The starting design is a 63-residue minibinder that lies along its target, an amidohydrolase-related domain-containing protein from a Euryarchaeota archaeon, mainly through its first and fourth strands.

Target sequence: MIVSRPTLYRDAALADPSGPSLRKEVSVLVDAGHVVWIRSSSDEGALPPDVHVIDAGGSTIVPGMVDAHSHVTLPGGSHWIDRGADPPEELLEVAEHNGDLLGRAGVRWARDVGSPLAVDPRDGQKRALALRVRERWRLDPNRPRIRVAGTWISHSGVITGGLLIEADDGPALLKAASTQLDDGADFLKLYLDGPKKEEAPWSSGSTPESIPSNTDSSSTQTRSR

Starting binder sequence: LKIDLRLLKDKDGKDYYRLTVIFKGKERIVSMPDDVVEVNIFLSDDGKSILVESIDKDGKIKI

This is the structural model for those sequences.
Amino acid sequence: MIVSRPTLYRDAALADPSGPSLRKEVSVLVDAGHVVWIRSSSDEGALPPDVHVIDAGGSTIVPGMVDAHSHVTLPGGSHWIDRGADPPEELLEVAEHNGDLLGRAGVRWARDVGSPLAVDPRDGQKRALALRVRERWRLDPNRPRIRVAGTWISHSGVITGGLLIEADDGPALLKAASTQLDDGADFLKLYLDGPKKEEAPWSSGSTPESIPSNTDSSSTQTRSR
Amino acid sequence: LKIDLRLLKDKDGKDYYRLTVIFKGKERIVSMPDDVVEVNIFLSDDGKSILVESIDKDGKIKI
């Protein structure tokens, strides 16, 4: 369980891969899943009033690795997309192999950015296969925690195989996205690659630039002219 | 949940994408270059955040 109050790891050694040596007598303040500061243990300064202090003397803090772009149900190699059509049983074996590799490498968190739909034996519904892998790994201390996109959503005809849900208009996009979230996906993945750059791939309206008074957030636009 | 993704032209006639996401009363509007090929949309359970991550044809990630 994530501790909801600030936590101080006092008097540790720190293995900082950006530096040349092990830093000793270091205190690390963590709050809300973030490192707030790293200071000498002799000069911690003011602490939050509700801080939970852990005596980390004799311990070394090392960074956990994160894999931010993985397909845990697919093998590596140049043809990995085509493997999305493989039998689900074979892809689950691939996932066990990939999980072993990630665990041995010290990966503590991973993001699965897409998996094929497969029949879930519990109720016969088709769901993104990585959802089953997430559940299997949740109780295994030698596997990373994963967040899963579910199955990619794209226009028809972009990629063959089982890796995509095809949606060719706004209602189809919304239905596919809602289903992935209802199935338990942690985030949505849209795949836009294709020849239709001059078309509105998933518009719900007929005249997008005539939508009155809609606020366009200029703070997120990288190409303002 | 509402999701709308459009290909529009700017004042110079150059294409760009506009993504609109509405979730639990919050709205996020993001403009992205036309070379974006992948979009990840993160929706918090409490509905307080919508995060959009885009990936261009060269594999570069933008938030």

In the fourth strand, binder Val37, Val39 and Ile41 form backbone hydrogen bonds with target Leu192, Leu190 and Leu188. Binder Leu1 and Ile3 rest against a target helix, and the first strand continues past target Trp202 to Glu198. All structures and binding effects described here come from computation, not from laboratory measurement.

## Variant 1: p.Lys2Arg

Against the target, the p.Lys2Arg form is predicted to perform on a par with the running best, here the starting design. The binder shifts, but either positively charged side chain only grazes target Leu174. Lys2 stays.

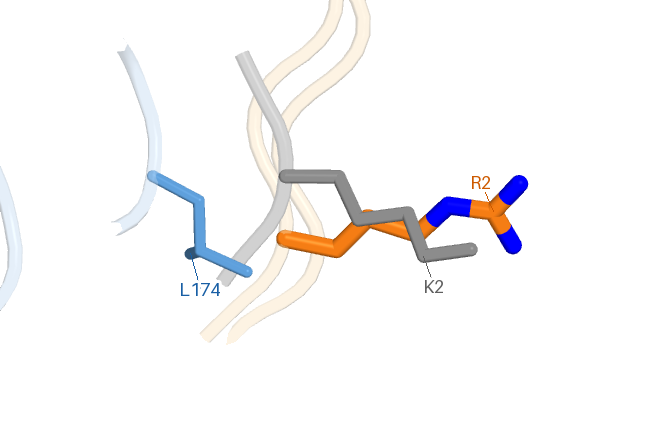
The p.Lys2Arg site, with the old side chain in gray, the new one in orange and target Leu174 in blue. Dashes in these pictures mark polar contacts in a single prediction; the text follows the consensus of the predictions, so the two can differ.

## Variant 2: p.Leu1Asn

The p.Leu1Asn substitution pushes predicted binding downward. Leucine at the binder's tip lies against target Leu174, whereas asparagine hardly reaches it. A polar amide probably suits this hydrophobic spot less well, even though the shifted pose brings binder Phe23 onto target Leu181. Leu1 stays.

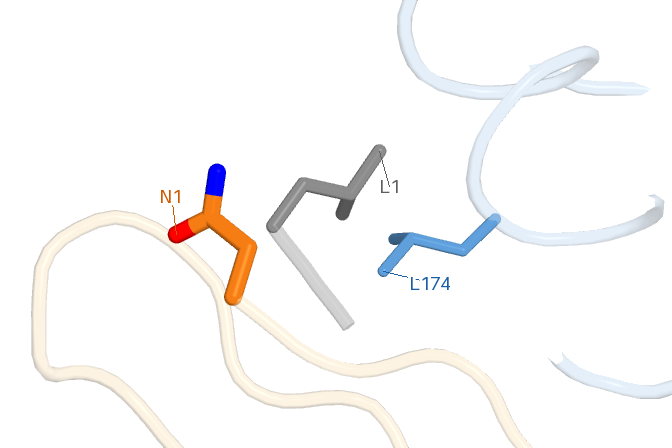
The p.Leu1Asn site beside target Leu174, with the old binder laid onto the new pose.

## Variant 3: p.Glu38Gln and p.Val39Lys

Together, p.Glu38Gln and p.Val39Lys greatly lower computed affinity. In the fourth strand, Gln38 replaces a salt bridge to target Lys189 with a hydrogen bond. Binder Lys39 keeps the backbone pairing but brings a charge beside target Leu192, which loses its contact with binder Tyr17. Charge on a hydrophobic patch is a plausible cause, although neither substitution is tested alone. Both are dropped.

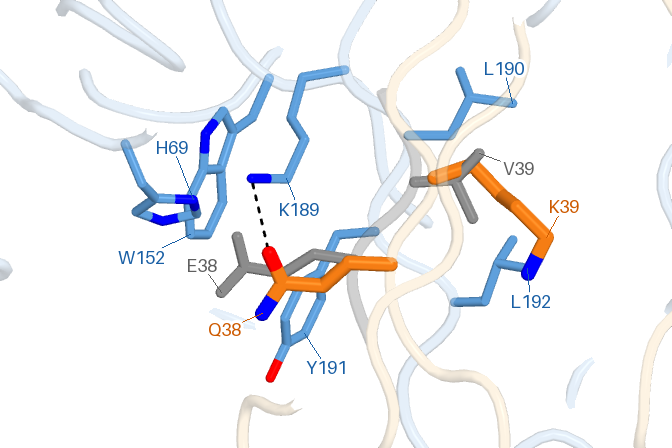
The p.Glu38Gln and p.Val39Lys sites along target Lys189, Leu190, Tyr191 and Leu192.

## Variant 4: p.Asp12Met

As far as modelled binding goes, p.Asp12Met is neutral. This binder loop position has no lasting contact with the target as either residue, so its chemistry probably matters little. Asp12 stays.

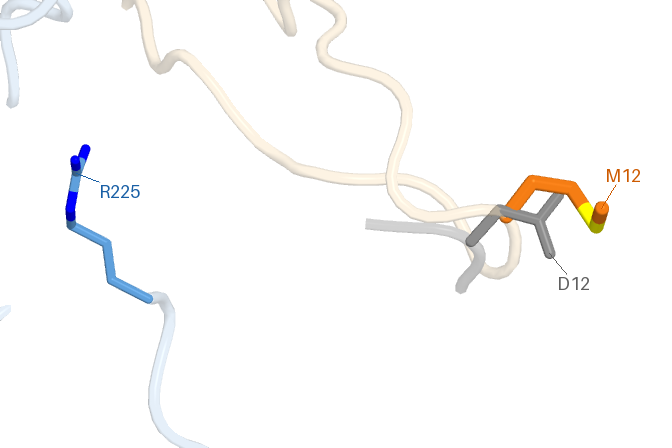
The p.Asp12Met site, shown with target Arg225.

## Variant 5: p.Asn40Gly

Versus the running best, the p.Asn40Gly variant is expected to be an equally good binder. The fourth strand loses its asparagine contact with target Phe187, and glycine only brushes target Leu188 and Lys189. Binder Phe23 meets target Leu181 in the shifted pose, which may compensate. Asn40 stays.

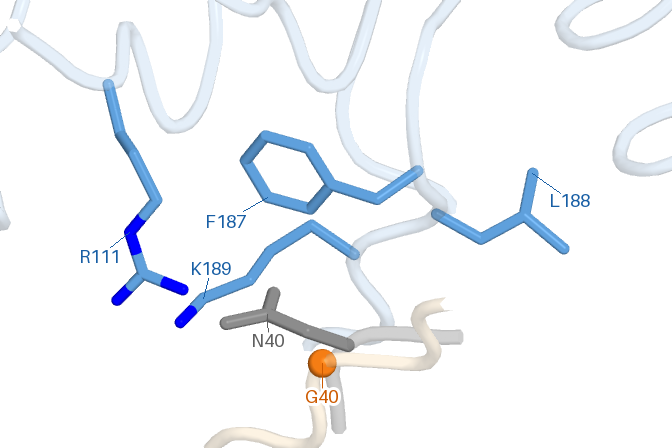
The p.Asn40Gly site with target Arg111, Phe187, Leu188 and Lys189.

## Variant 6: p.Lys14Asn and p.Phe42Pro

With p.Lys14Asn and p.Phe42Pro, predicted affinity sinks below that of the running best. Binder position 14, in the second strand, has no stable target contact before or after. In the fourth strand, Phe42 lies against target Arg111 and Phe187, while proline retains only Phe187. Losing the aromatic ring may outweigh the contacts gained elsewhere, including a backbone bond from binder Leu43 to target Asp186, but the two substitutions cannot be separated. Neither is kept.

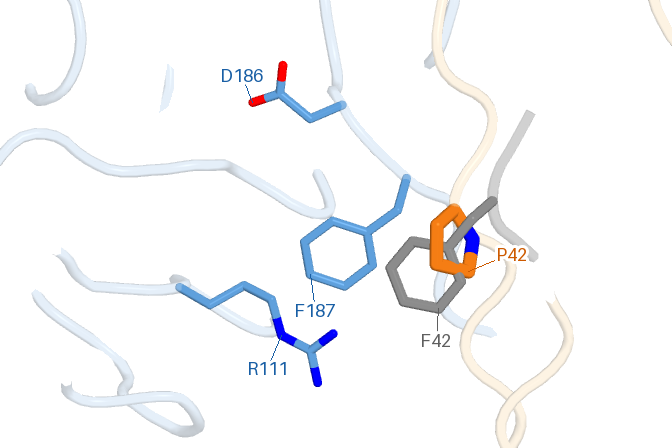
The p.Phe42Pro site with target Arg111, Asp186 and Phe187.

## Variant 7: p.Lys9Glu

The p.Lys9Glu form is modelled to perform about as well as the running best. This first-strand lysine has no settled partner, and glutamate merely skims target Thr220. Binder Arg6 stops packing against target Ser203, at no evident cost. Lys9 stays.

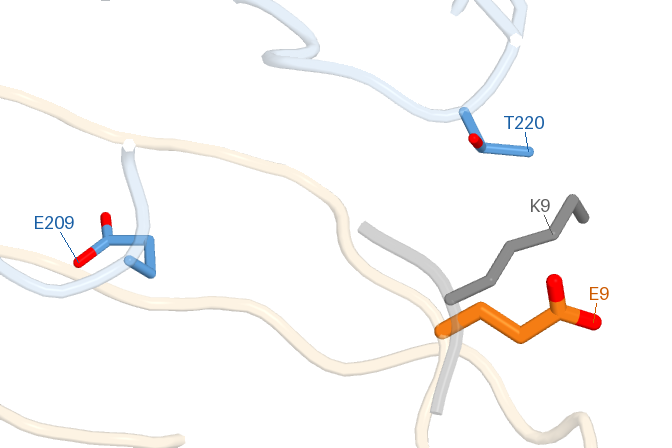
The p.Lys9Glu site with target Glu209 and Thr220.

## Variant 8: p.Lys9Arg

The p.Lys9Arg substitution moves predicted binding neither up nor down. Arginine, like lysine, finds no consistent target contact, so this binder position appears indifferent to the sign of its charge. Lys9 again stays.

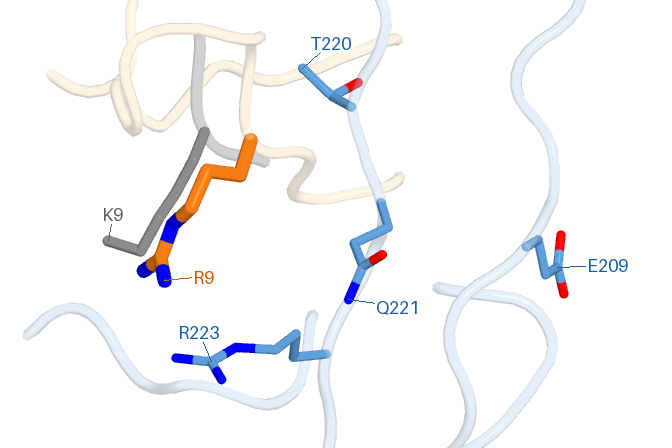
The p.Lys9Arg site with target Glu209, Thr220, Gln221 and Arg223.

## Variant 9: p.Leu7Phe

In this binder, p.Leu7Phe raises computed affinity. The first-strand leucine touches target Glu198, whereas phenylalanine spans both Lys197 and Glu198. Its broader ring probably covers more of the nonpolar stems of these charged side chains. As the pose adjusts, binder Leu5 gains a backbone bond to target Ser203 and binder Val37 meets target Tyr191, while binder Arg6 loses its packing against Ser203. Phe7 is carried forward in the new running best.

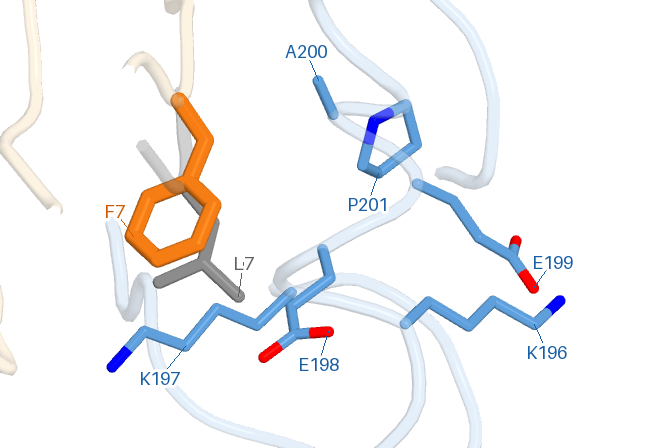
The p.Leu7Phe site beside target Lys197, Glu198 and their neighbours.

## Variant 10: p.Leu1Ile and p.Ile3Arg

For predicted binding, combining p.Leu1Ile with p.Ile3Arg is strongly detrimental. Beforehand, binder Leu1 lightly touches the target helix and Ile3 nestles against target Leu173 and Leu174. The variant cannot be placed reliably, so its contacts are unknown. Arginine would be a poor match for those leucines, though p.Leu1Ile may also contribute. Both are dropped.

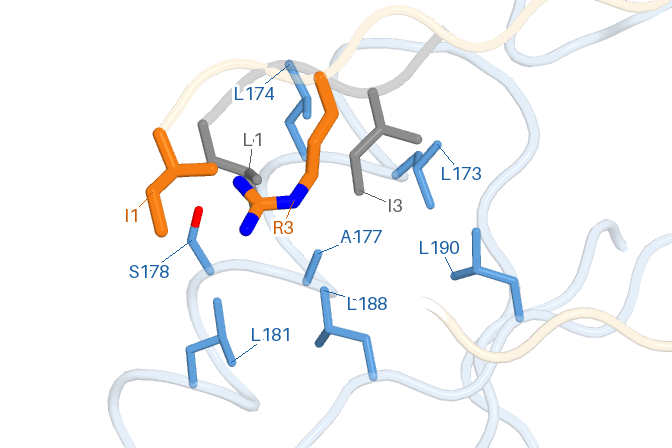
The p.Leu1Ile and p.Ile3Arg variant laid onto the earlier design's pose, near target Leu173, Leu174 and Leu181.

## Variant 11: p.Glu38Ser and p.Asn40Gln

Versus the running best, the variant with p.Glu38Ser and p.Asn40Gln is predicted to be the stronger binder. Ser38 gives up the salt bridge to target Lys189 but still contacts that residue and Tyr191. Binder Gln40, a carbon longer than asparagine, keeps target Phe187 and also reaches Lys189 with packing and a hydrogen bond.

Nearby, binder Val37 gains a backbone bond to target Asp193, and binder Val39 settles against target Leu190. A closer fit of the fourth strand may therefore outweigh the lost salt bridge. The credit belongs to the pair, and both join Phe7 in the running best.

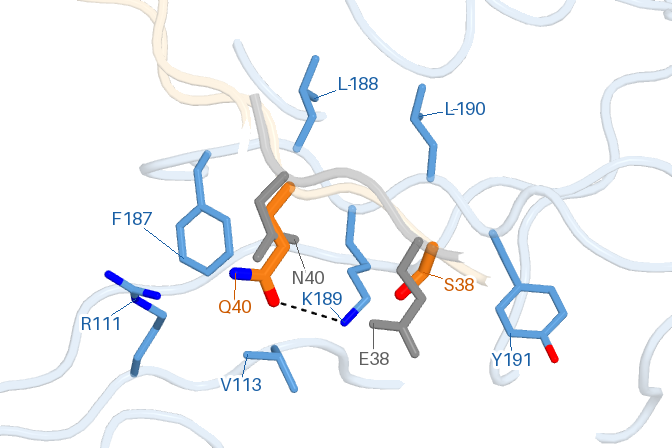
The p.Glu38Ser and p.Asn40Gln sites with target Phe187, Lys189 and Tyr191.

## Variant 12: p.Val37Pro and p.Gln40Thr

With p.Val37Pro and p.Gln40Thr, expected affinity falls far below that of the running best. Binder Pro37, which has no backbone amide hydrogen, keeps the bond to target Leu192 but loses the one to Asp193, along with packing against Tyr191 and Asp193. The shorter binder Thr40 touches target Phe187 but no longer Lys189. Either set of losses could loosen the strand, and neither substitution is kept.

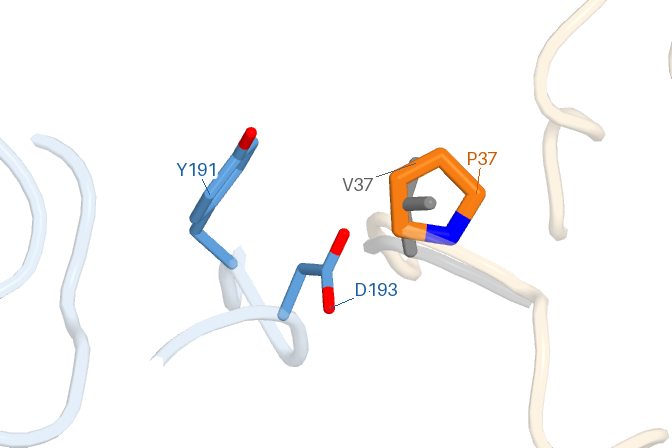
The p.Val37Pro site with target Tyr191 and Asp193.

## Variant 13: p.Phe7Leu and p.Gln40Thr

The form carrying p.Phe7Leu and p.Gln40Thr is predicted to perform far worse than the running best. Leucine gives up target Lys197, threonine gives up target Lys189, and binder Asp4 loses its hydrogen bonds to target Ser204. Variant 9 suggests that removing the ring explains part of the decline, while threonine's share remains uncertain. Phe7 and Gln40 stay.

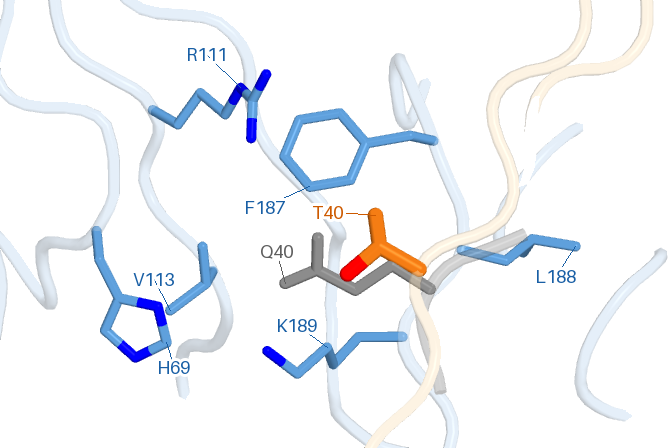
The p.Gln40Thr site with target Phe187, Leu188 and Lys189.

## Variant 14: p.Phe7Trp and p.Asp34Lys

Together, p.Phe7Trp and p.Asp34Lys push modelled binding downward. Tryptophan still contacts target Lys197 and Glu198, and binder loop residue 34 keeps its backbone bond to Lys197, so these contacts do not explain the result. The bulkier ring or the new positive charge near Lys197 may drive the shift in pose, which breaks the bonds from binder Asp4 to target Ser204. Both substitutions are dropped.

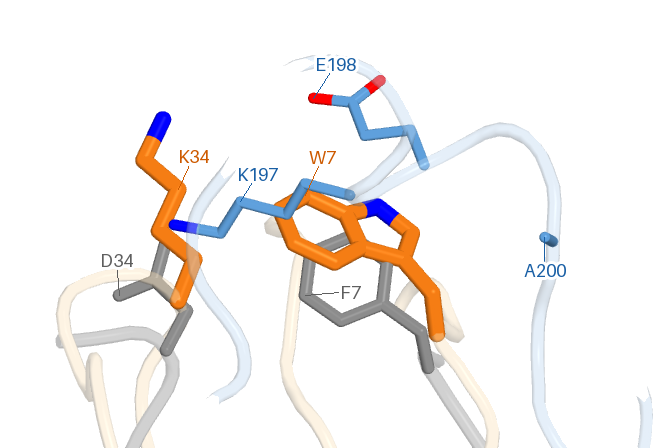
The p.Phe7Trp and p.Asp34Lys sites with target Lys197, Glu198 and Ala200.

## Variant 15: p.Leu5Ser and p.Arg6Gln

The combined effect of p.Leu5Ser and p.Arg6Gln is to lower predicted affinity. In the first strand, Ser5 maintains backbone pairing but loses leucine's hydrophobic contact with target Leu192. Binder Gln6 touches target Ser203 without arginine's hydrogen bonds to Ser203, Ser204 and Thr207. Either loss could account for the decline, and neither substitution is kept.

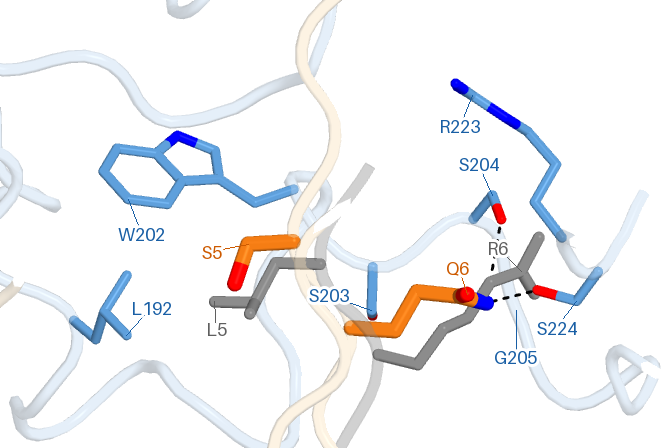
The p.Leu5Ser and p.Arg6Gln sites with target Leu192, Trp202, Ser203 and Ser204.

## What the target asks of a binder

The best design overall is variant 11, which carries p.Leu7Phe, p.Glu38Ser and p.Asn40Gln. It is predicted to bind far better than the starting design, and its interface is modelled with confidence.

Final binder sequence: LKIDLRFLKDKDGKDYYRLTVIFKGKERIVSMPDDVVSVQIFLSDDGKSILVESIDKDGKIKI

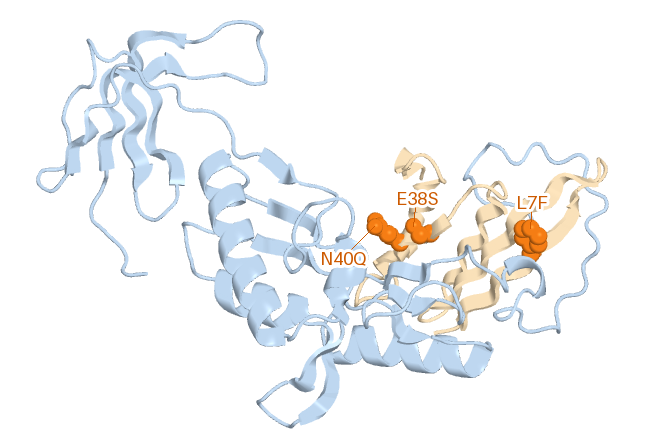
The final complex, with the target in pale blue, the binder in pale orange and the side chains that differ from the start as orange spheres.

The predictions favor a fourth strand paired with the target backbone from Leu188 to Asp193, with hydrophobic binder residues at 37, 39 and 41. Between them, the small Ser38 and the longer, hydrogen-bonding Gln40 work well as a pair around target Lys189. The binder's aromatic Phe42 covers target Phe187 and Arg111, and binder Glu53 forms a salt bridge with that arginine.

Along the first strand, they favor hydrophobic Ile3 against target Leu173 and Leu174, Leu5 against target Leu192 and Trp202, and Phe7 across target Lys197 and Glu198. Binder Asp4 and Arg6 supply hydrogen bonds to the target's serine-rich loop. Binder positions 2, 9 and 12 tolerate the substitutions tried, without gain.

The predictions argue against a polar residue at binder position 1. Less certainly, because these substitutions come in pairs, they also disfavor positive charge at 3, 34 or 39, proline at 37 or 42, threonine at 40, tryptophan at 7, and shorter polar side chains at 5 and 6.